# Fitting a minibinder to a potassium transport component

The binding site on the NAD-binding component of a K+ transport system from Eubacteriales posed a problem of mixed chemistry. Its helices and loops displayed aliphatic and aromatic side chains among acids, amides and an arginine. A binder had to cover the nonpolar surface while giving nearby polar groups either a partner or access to water.

Target sequence: MNVLVVGCGKVGSRLANTLCDEGIDVSVIARTAAEADKMLEPDFKGSLLCGVPIDQDNLKKAGIESCDVVCAVTDDDNTNIMVSQLAKEVYGVKKVVSRILDPERGDIFAHFGLETVCPTKLTVEAICSAIKPMLEEKYVSFGSHMVRFTTMEIPKEFIGMTPVDIEYEENETLYAIIRADSTIEIVNNYNVVMREGDKLIFSKAI

Starting minibinder, 73 residues: MKEFDENYKLTEEDKKFIKDLLKILREDQPKLSDEIYAKIIQAIVVSSPKRFDENGELSQYISEEEVYKKITE

Predicted starting complex, target first:
């Protein structure tokens, strides 16, 4: 799989490094060499091109004609839309993901067939979750399948118990424990003991 | 999404914005058809925040045809 990352700011550079570390072939378009030097790790193993991201020659040199995925993740929404539309409509790229900074624009782009990620919306959701009681439900999709994660403070009667002692609902299990020191332990055996101050994460297939 | 507004009129600000986008696209993507330019420009114009009504829904919808007409006049 090869991925073209358009943008080399905080999001783009971290995305490129993460994908390279996973063994994915990555090309990056940065605005300038100075930006790339500042943001990319010195041993970045992907390809780098510096220049105007909507320029025909730059996109072709970066491999847009043969890439599997384009990620438009610059700091400018209009640039990201232009890159995404070019990737989809001109170069026939099968998977295009656009960063959209303005949360009000996100729903409109579903109409144009763009998959979008809004950092502002994600940040607000994360902060709201952090300041609210841990008794929230979260849903994660795996294609057409969905898993519900429910977090709760440990009930007093569970202190000292192990996962085998819990009466689960259908298709439910104890997924993880958040310890008082904020570390998270995935429940991968029945020897783990629940302690005072734990937060329990249950998972349920729905 | 609201359907095409047959009574939609381009403001002078819209016309300038479309012209500026077209100039940028033609400079950097000189071999595209005017139909493709119009499609790209329409996506940007329609999604501009100033197009939202008081409920945060799209209050106006310019068509690809109207953008094409403007860029080819």
């Amino acid at each position: 799989m090869n991925v073209l990352v358009v943008g080399c700011g905080k999001v783009g550079s971290r995305l490129a490094n993460t994908l390279c570390d996973e063994g994915i072939d990555v090309s990056v378009i940065a605005r300038t060499a100075a930006e790339a030097d500042k943001m990319l790790e010195p041993d970045f193993k992907g390809s780098l091109l510096c220049g105007v991201p909507i320029d025909q020659d730059n996109l072709k040199k970066a491999g847009i004609e043969s890439c599997d995925v384009v990620c438009a993740v610059t700091d400018d929404d209009n640039t990201n839309i232009m890159v995404s539309q070019l990737a989809k409509e001109v170069y026939g790229v099968k998977k295009v993901v656009s960063r959209i900074l303005d949360p009000e624009r996100g729903d409109i782009f579903a109409h144009f067939g763009l998959e979008t990620v809004c950092p502002t919306k994600l940040t607000v959701e994360a902060i709201c979750s952090a300041i609210k009681p841990m008794l929230e439900e979260k849903y994660v999709s795996f294609g057409s399948h969905m898993v519900r994660f429910t977090t709760m403070e440990i009930p007093k009667e569970f202190i000292g118990m192990t996962p085998v002692d819990i009466e689960y609902e259908e298709n439910e299990t104890l997924y993880a424990i958040i310890r008082a020191d904020s570390t998270i332990e995935i429940v991968n055996n029945y020897n783990v003991v629940m302690r005072e101050g734990d937060k329990l994460i249950f998972s349920k297939a729905i | 999404m609201k359907e095409f507004d047959e009574n939609y009129k381009l403001t002078e600000e819209d016309k300038k914005f479309i012209k500026d986008l077209l100039k940028i696209l033609r400079e950097d993507q000189p071999k595209l058809s005017d139909e493709i330019y119009a499609k790209i420009i329409q996506a940007i114009v329609v999604s501009s925040p100033k197009r939202f009504d008081e409920n945060g829904e799209l209050s106006q919808y310019i068509s690809e045809e109207e953008v094409y007409k403007k860029i080819t006049e």

All structures here were computed, and every effect on binding was judged from a model's assessment of the predicted interface, with nothing measured.

In the starting complex, the binder's first helix and the following loop lay against target I54, D55, Q56, M82, L86 and V90. Its second helix crossed target I81, M82 and Q85 and reached target R105, I108, F109 and F112. Each round mutated the template, meaning the best binder so far, and was compared with it.

## Round 1: I44W

The mutation I44W was predicted to weaken binding. In the template, I44 projected from the binder's second helix against target I81 and M82. The variant could not be placed reliably on the target, so its contacts were unknown, although the indole was plausibly too large for the space. Isoleucine stayed.

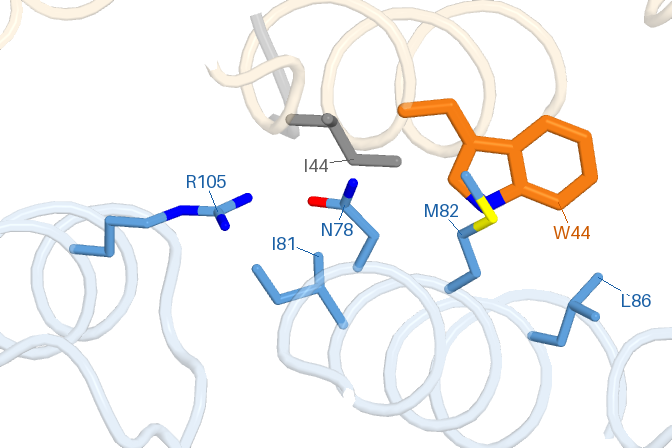
Binder I44W, with the old side chain in gray, the new one in orange, and target N78, I81, M82, L86 and R105 in blue. In every panel, a dashed line is a polar contact in that particular model; the text counts only contacts that most of the models share.

## Round 2: I40F

One helical turn earlier, I40F ranked lower than the template and was discarded. Binder I40 had nestled among target M82, Q85 and L86. Phenylalanine preserved the nonpolar character, but the model gave no trustworthy arrangement of the complex. A rigid, flat ring may have fitted poorly where a branched aliphatic chain had sat.

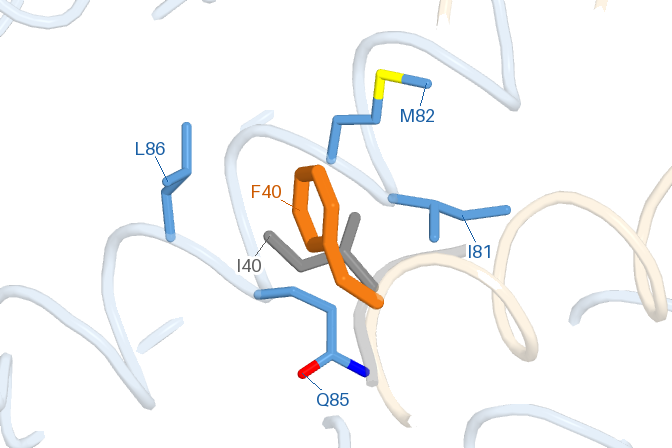
Binder I40F with target I81, M82, Q85 and L86.

## Round 3: D28H and Q29M

Together, D28H and Q29M left predicted binding about the same. At the end of the binder's first helix, histidine replaced a negative charge beside target D55 and formed a hydrogen bond to that residue. In the adjoining loop, methionine reached target Y91 but lost the glutamine's hydrogen bond to the backbone of target I54. A gain and a loss might have cancelled, and the pair was not adopted.

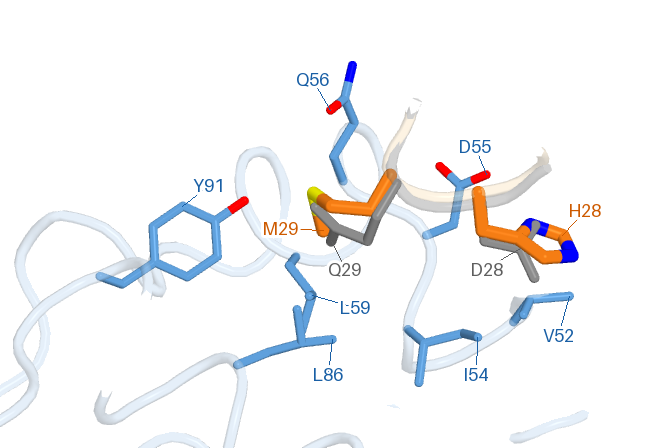
Binder D28H and Q29M with target V52, I54, D55, Q56, L86 and Y91.

## Round 4: D28H

On its own, D28H was predicted to strengthen binding greatly, and it entered the template. Like the aspartate, H28 lay against target I54 and D55 and shared a main-chain hydrogen bond with target Q56. It also reached target V52 and hydrogen-bonded to target D55, while binder P30 came against target Q56.

Exchanging repulsion between carboxylates for a hydrogen bond probably explained the gain. The comparison with round 3 implied that Q29M had erased this benefit.

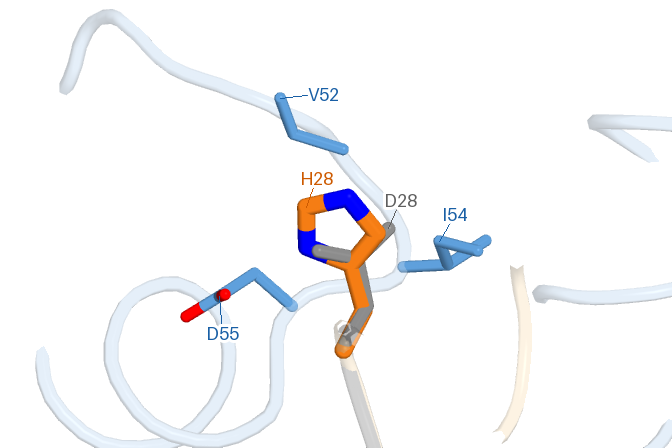
Binder D28H with target V52, I54 and D55.

## Round 5: F52E

F52E made no appreciable difference to the ranking and was not retained. Binder F52, in a loop beyond the second helix, had rested against target E104 and I108, whereas glutamate found no lasting partner. The aromatic contact therefore seemed to contribute little.

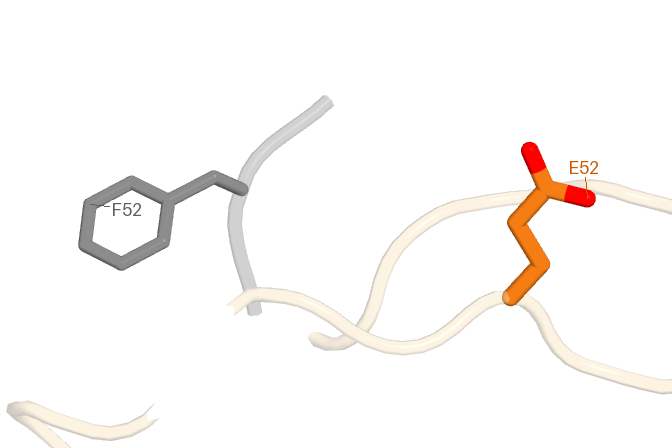
Binder F52E, with the old binder laid onto the new pose and no target residue near enough to be drawn.

## Round 6: Q42V and G56D

Combining Q42V with G56D was predicted to impair binding, so the template stood. Binder Q42 in the second helix had leaned on target F112, and binder G56 in a loop had grazed target E104. Neither replacement held a contact, and binder K39 parted from target E89, although binder F4 and A43 gained contacts with target F112 and F109, respectively. Lost packing or an acid introduced near target E104 could have been responsible; this round could not separate them.

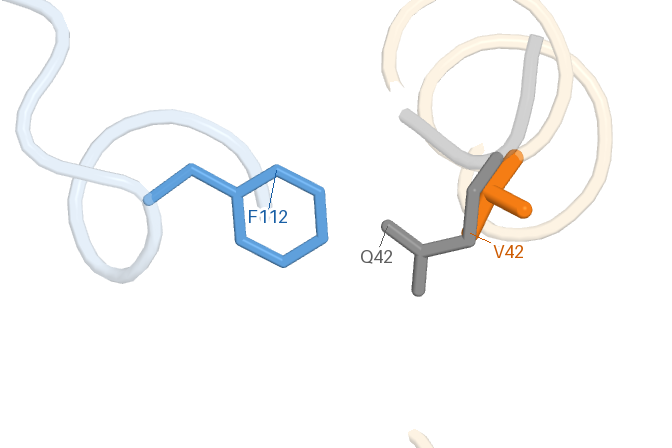
Binder Q42V with target F112.

## Round 7: V46W and S47M

The variant carrying V46W and S47M ranked lower and was set aside. Both second-helix positions reached more of the target: tryptophan added target H111 to the valine's contact with F112, and methionine extended to target I81 and F112. However, the serine's side-chain hydrogen bond to target R105 disappeared, as did the bond from the binder's I44 backbone to that arginine. The extra nonpolar contact apparently failed to repay these losses, though neither mutation could be blamed alone.

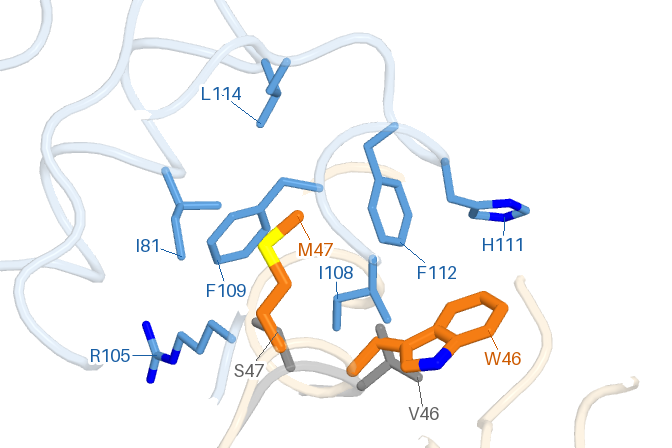
Binder V46W and S47M with target I81, R105, I108, F109, H111 and F112.

## Round 8: I36Y

With I36Y, the design was predicted to bind more weakly, and isoleucine was kept. This second-helix residue had only brushed target V90, while tyrosine lay against both target E89 and V90. Elsewhere, binder I40 lost contact with target Q85, and binder K31 approached the like charge of target K60. The larger ring may have improved its own packing by displacing its neighbours.

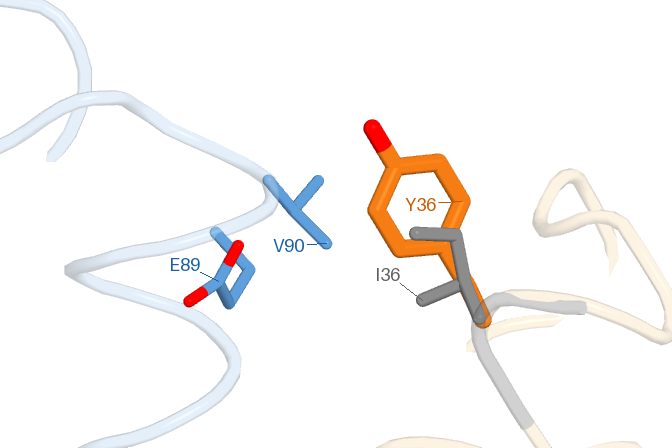
Binder I36Y with target E89 and V90.

## Round 9: Q29A and K39N

The pair Q29A and K39N was predicted to weaken binding and was dropped. Alanine in the binder's loop still touched target Q56, but lost target L86 and the hydrogen bond to the target's I54 backbone. In the second helix, asparagine exchanged the lysine's salt bridge with target E89 for a hydrogen bond to target Q85. Either shortened side chain could have contributed to the decline.

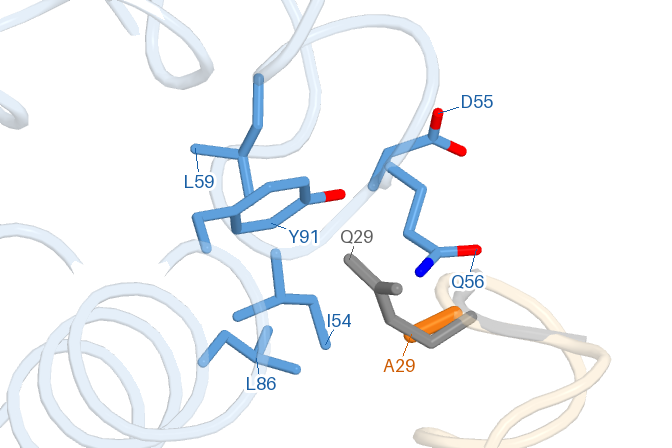
Binder Q29A with target I54, D55, Q56, L59, L86 and Y91.

## Round 10: I44V

I44V was predicted to improve binding and joined D28H in the template. Valine, one carbon smaller, kept the contacts with target N78 and I81 and the backbone hydrogen bond to target R105, but no longer reached target M82. Binder K39 also lost its salt bridge with target E89.

These losses did not explain the improvement. Taken with the tryptophan result, it suggested a tight space in which a smaller side chain let the helix settle more comfortably.

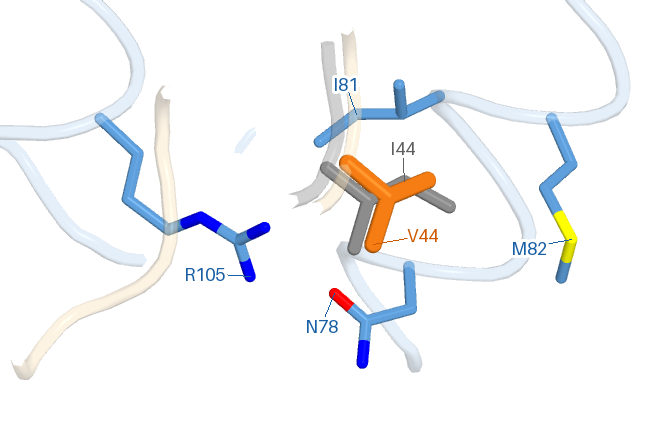
Binder I44V with target N78, I81, M82 and R105.

## Round 11: Q29Y

Q29Y ranked far lower than the template, so glutamine remained. Tyrosine preserved the hydrogen bonds to the target's I54 backbone and Y91 and added packing against target I54 and D55, while binder P30 lost its contact with target Q56. Those changes hardly accounted for so large a fall. Accommodating the ring may have strained the binder's loop.

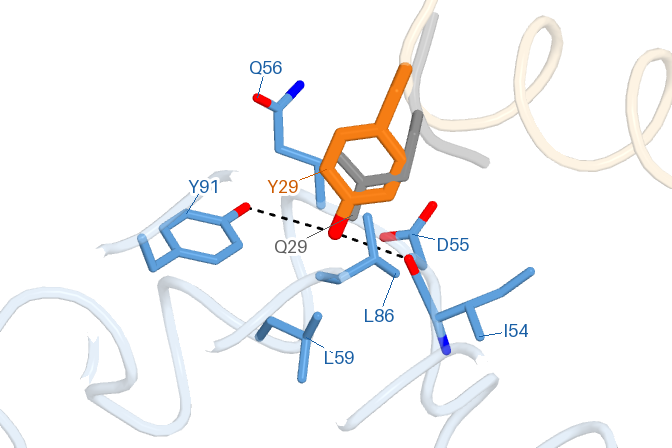
Binder Q29Y with target I54, D55, Q56, L59, L86 and Y91.

## Round 12: Y61F

Predicted binding was essentially unchanged by Y61F, which was not carried forward. At this binder loop position, either ring made only glancing contact with target F112. The tyrosine hydroxyl thus appeared to matter little to the interface.

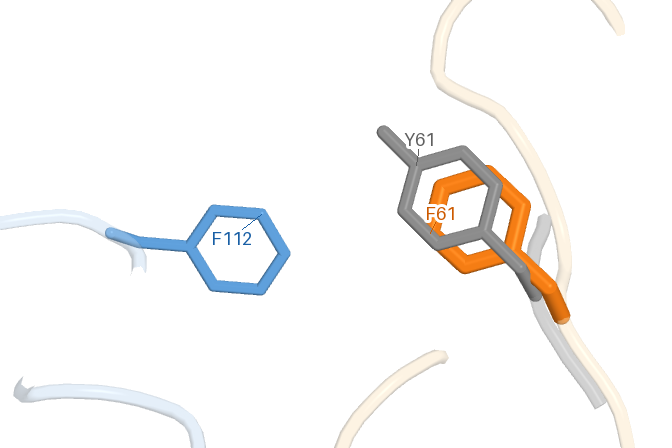
Binder Y61F with target F112.

## Round 13: H28I and S47D

Introducing H28I with S47D was predicted to impair binding severely, and both were rejected. In the template, binder H28 hydrogen-bonded to target D55, and binder S47 to target R105. The variant had no dependable modelled pose, so the cause remained uncertain. Isoleucine could not have supplied the histidine's side-chain bond, and aspartate, although complementary to arginine in charge, may have been costly to bury near the target's nonpolar residues.

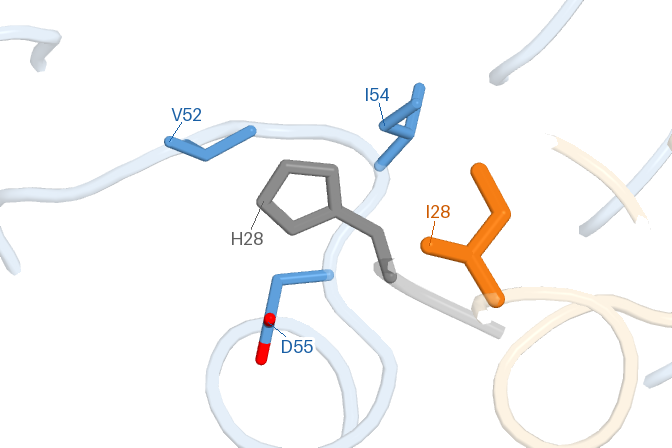
Binder H28I, with the variant laid onto the earlier design's pose, beside target V52, I54 and D55.

## Round 14: L32F

The L32F variant was expected to bind more weakly, leaving the template as it was. Leucine, in the loop between the binder's first two helices, had touched target V90. Phenylalanine reached target L86 as well, but binder P30 separated from target Q56. As in round 11, an aromatic ring may have disturbed the seating of this loop.

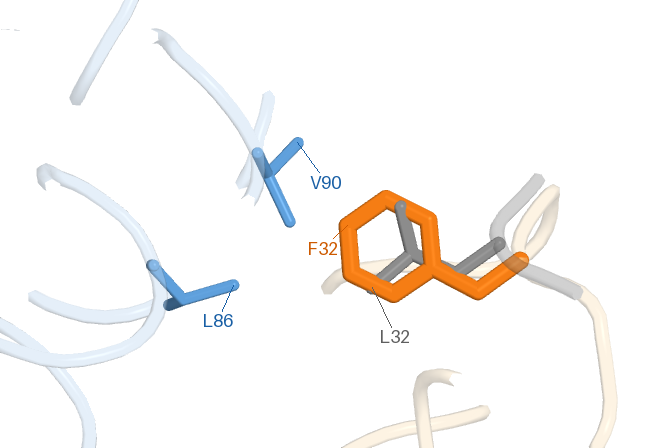
Binder L32F with target L86 and V90.

## Round 15: K31S

K31S ranked about level with the template and was not taken up. The lysine in the binder's loop had no persistent partner, whereas serine hydrogen-bonded to target Q56. Meanwhile, binder Q29 lost its hydrogen bond to target Y91, so one polar interaction may simply have replaced another.

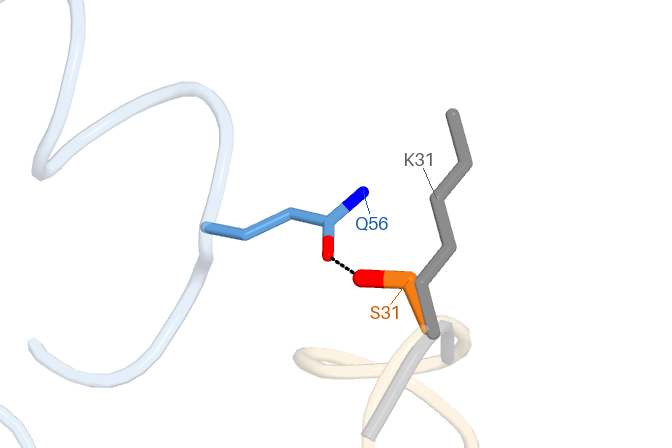
Binder K31S with target Q56.

## Round 16: F17E and I24L

Made together, F17E and I24L were predicted to strengthen binding, and both entered the template. In the binder's first helix, F17 had only skimmed target N78, and glutamate made no stable contact. Binder I24 had scarcely reached target I54, whereas leucine settled against both target I54 and M82. Binder Q42 also regained contact with target F112.

Moving the side-chain branch outward at position 24 plausibly gave a better nonpolar fit, but neither mutation was tested alone, so the credit belonged to the pair.

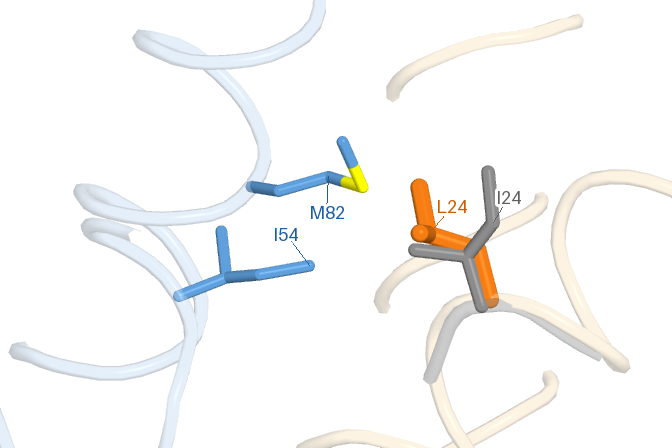
Binder I24L with target I54 and M82.

## Round 17: Q42S

Q42S was predicted to weaken binding, and glutamine was retained. Its side chain had stretched from the second helix to target F112, while serine made no sustained contact. Valine had lost the same contact in round 6, suggesting that this position needed enough length to reach the aromatic ring.

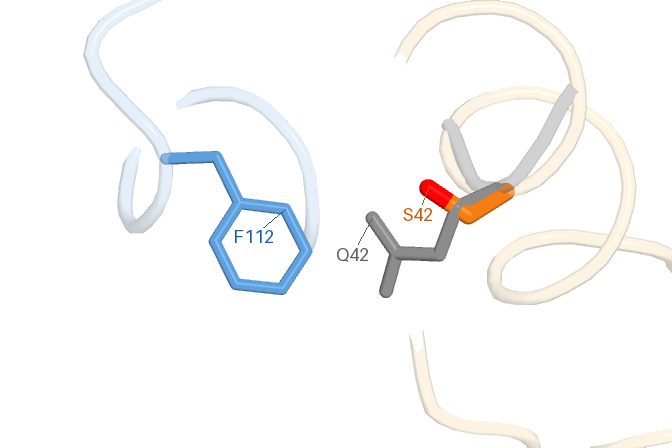
Binder Q42S with target F112.

## The best design and what the target favored

The best design was the template from round 16, carrying F17E, I24L, D28H and I44V. It ranked far higher than the start, and its interface was predicted with confidence.

Final sequence: MKEFDENYKLTEEDKKEIKDLLKLLREHQPKLSDEIYAKIIQAVVVSSPKRFDENGELSQYISEEEVYKKITE

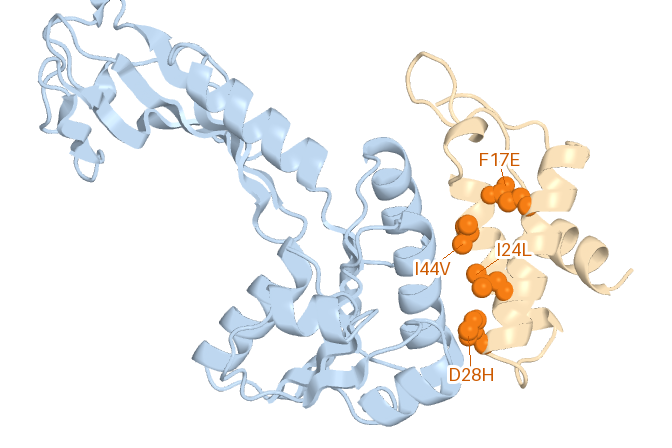
The final complex, with the target in pale blue, the binder in pale orange and the side chains that differ from the start as orange spheres.

Around target I54, D55 and Q56, the predictions favored well-matched polar groups. Binder position 28 did best with histidine, a hydrogen-bond partner for target D55, and position 29 with glutamine, which bonded to the target's backbone. Leucine at binder position 24, favored in combination with glutamate at 17, spanned target I54 and M82.

Along the target helix bearing I81, M82 and L86, the predictions favored aliphatic side chains of modest size: binder L32, I40 and V44. Farther on, they favored binder Q42 and V46 against target F112, with the small hydroxyl side chain of binder S47 and the backbone of V44 engaging target R105. Binder positions 31, 52 and 61 tolerated the substitutions tried.

The features to avoid, according to the predictions, were an acid facing target D55, a short side chain at binder position 42, and aromatic rings at binder positions 29, 32, 36, 40 and 44. Larger side chains often touched more of this target yet ranked lower, so shape and polar pairing were better guides to predicted binding than the extent of contact.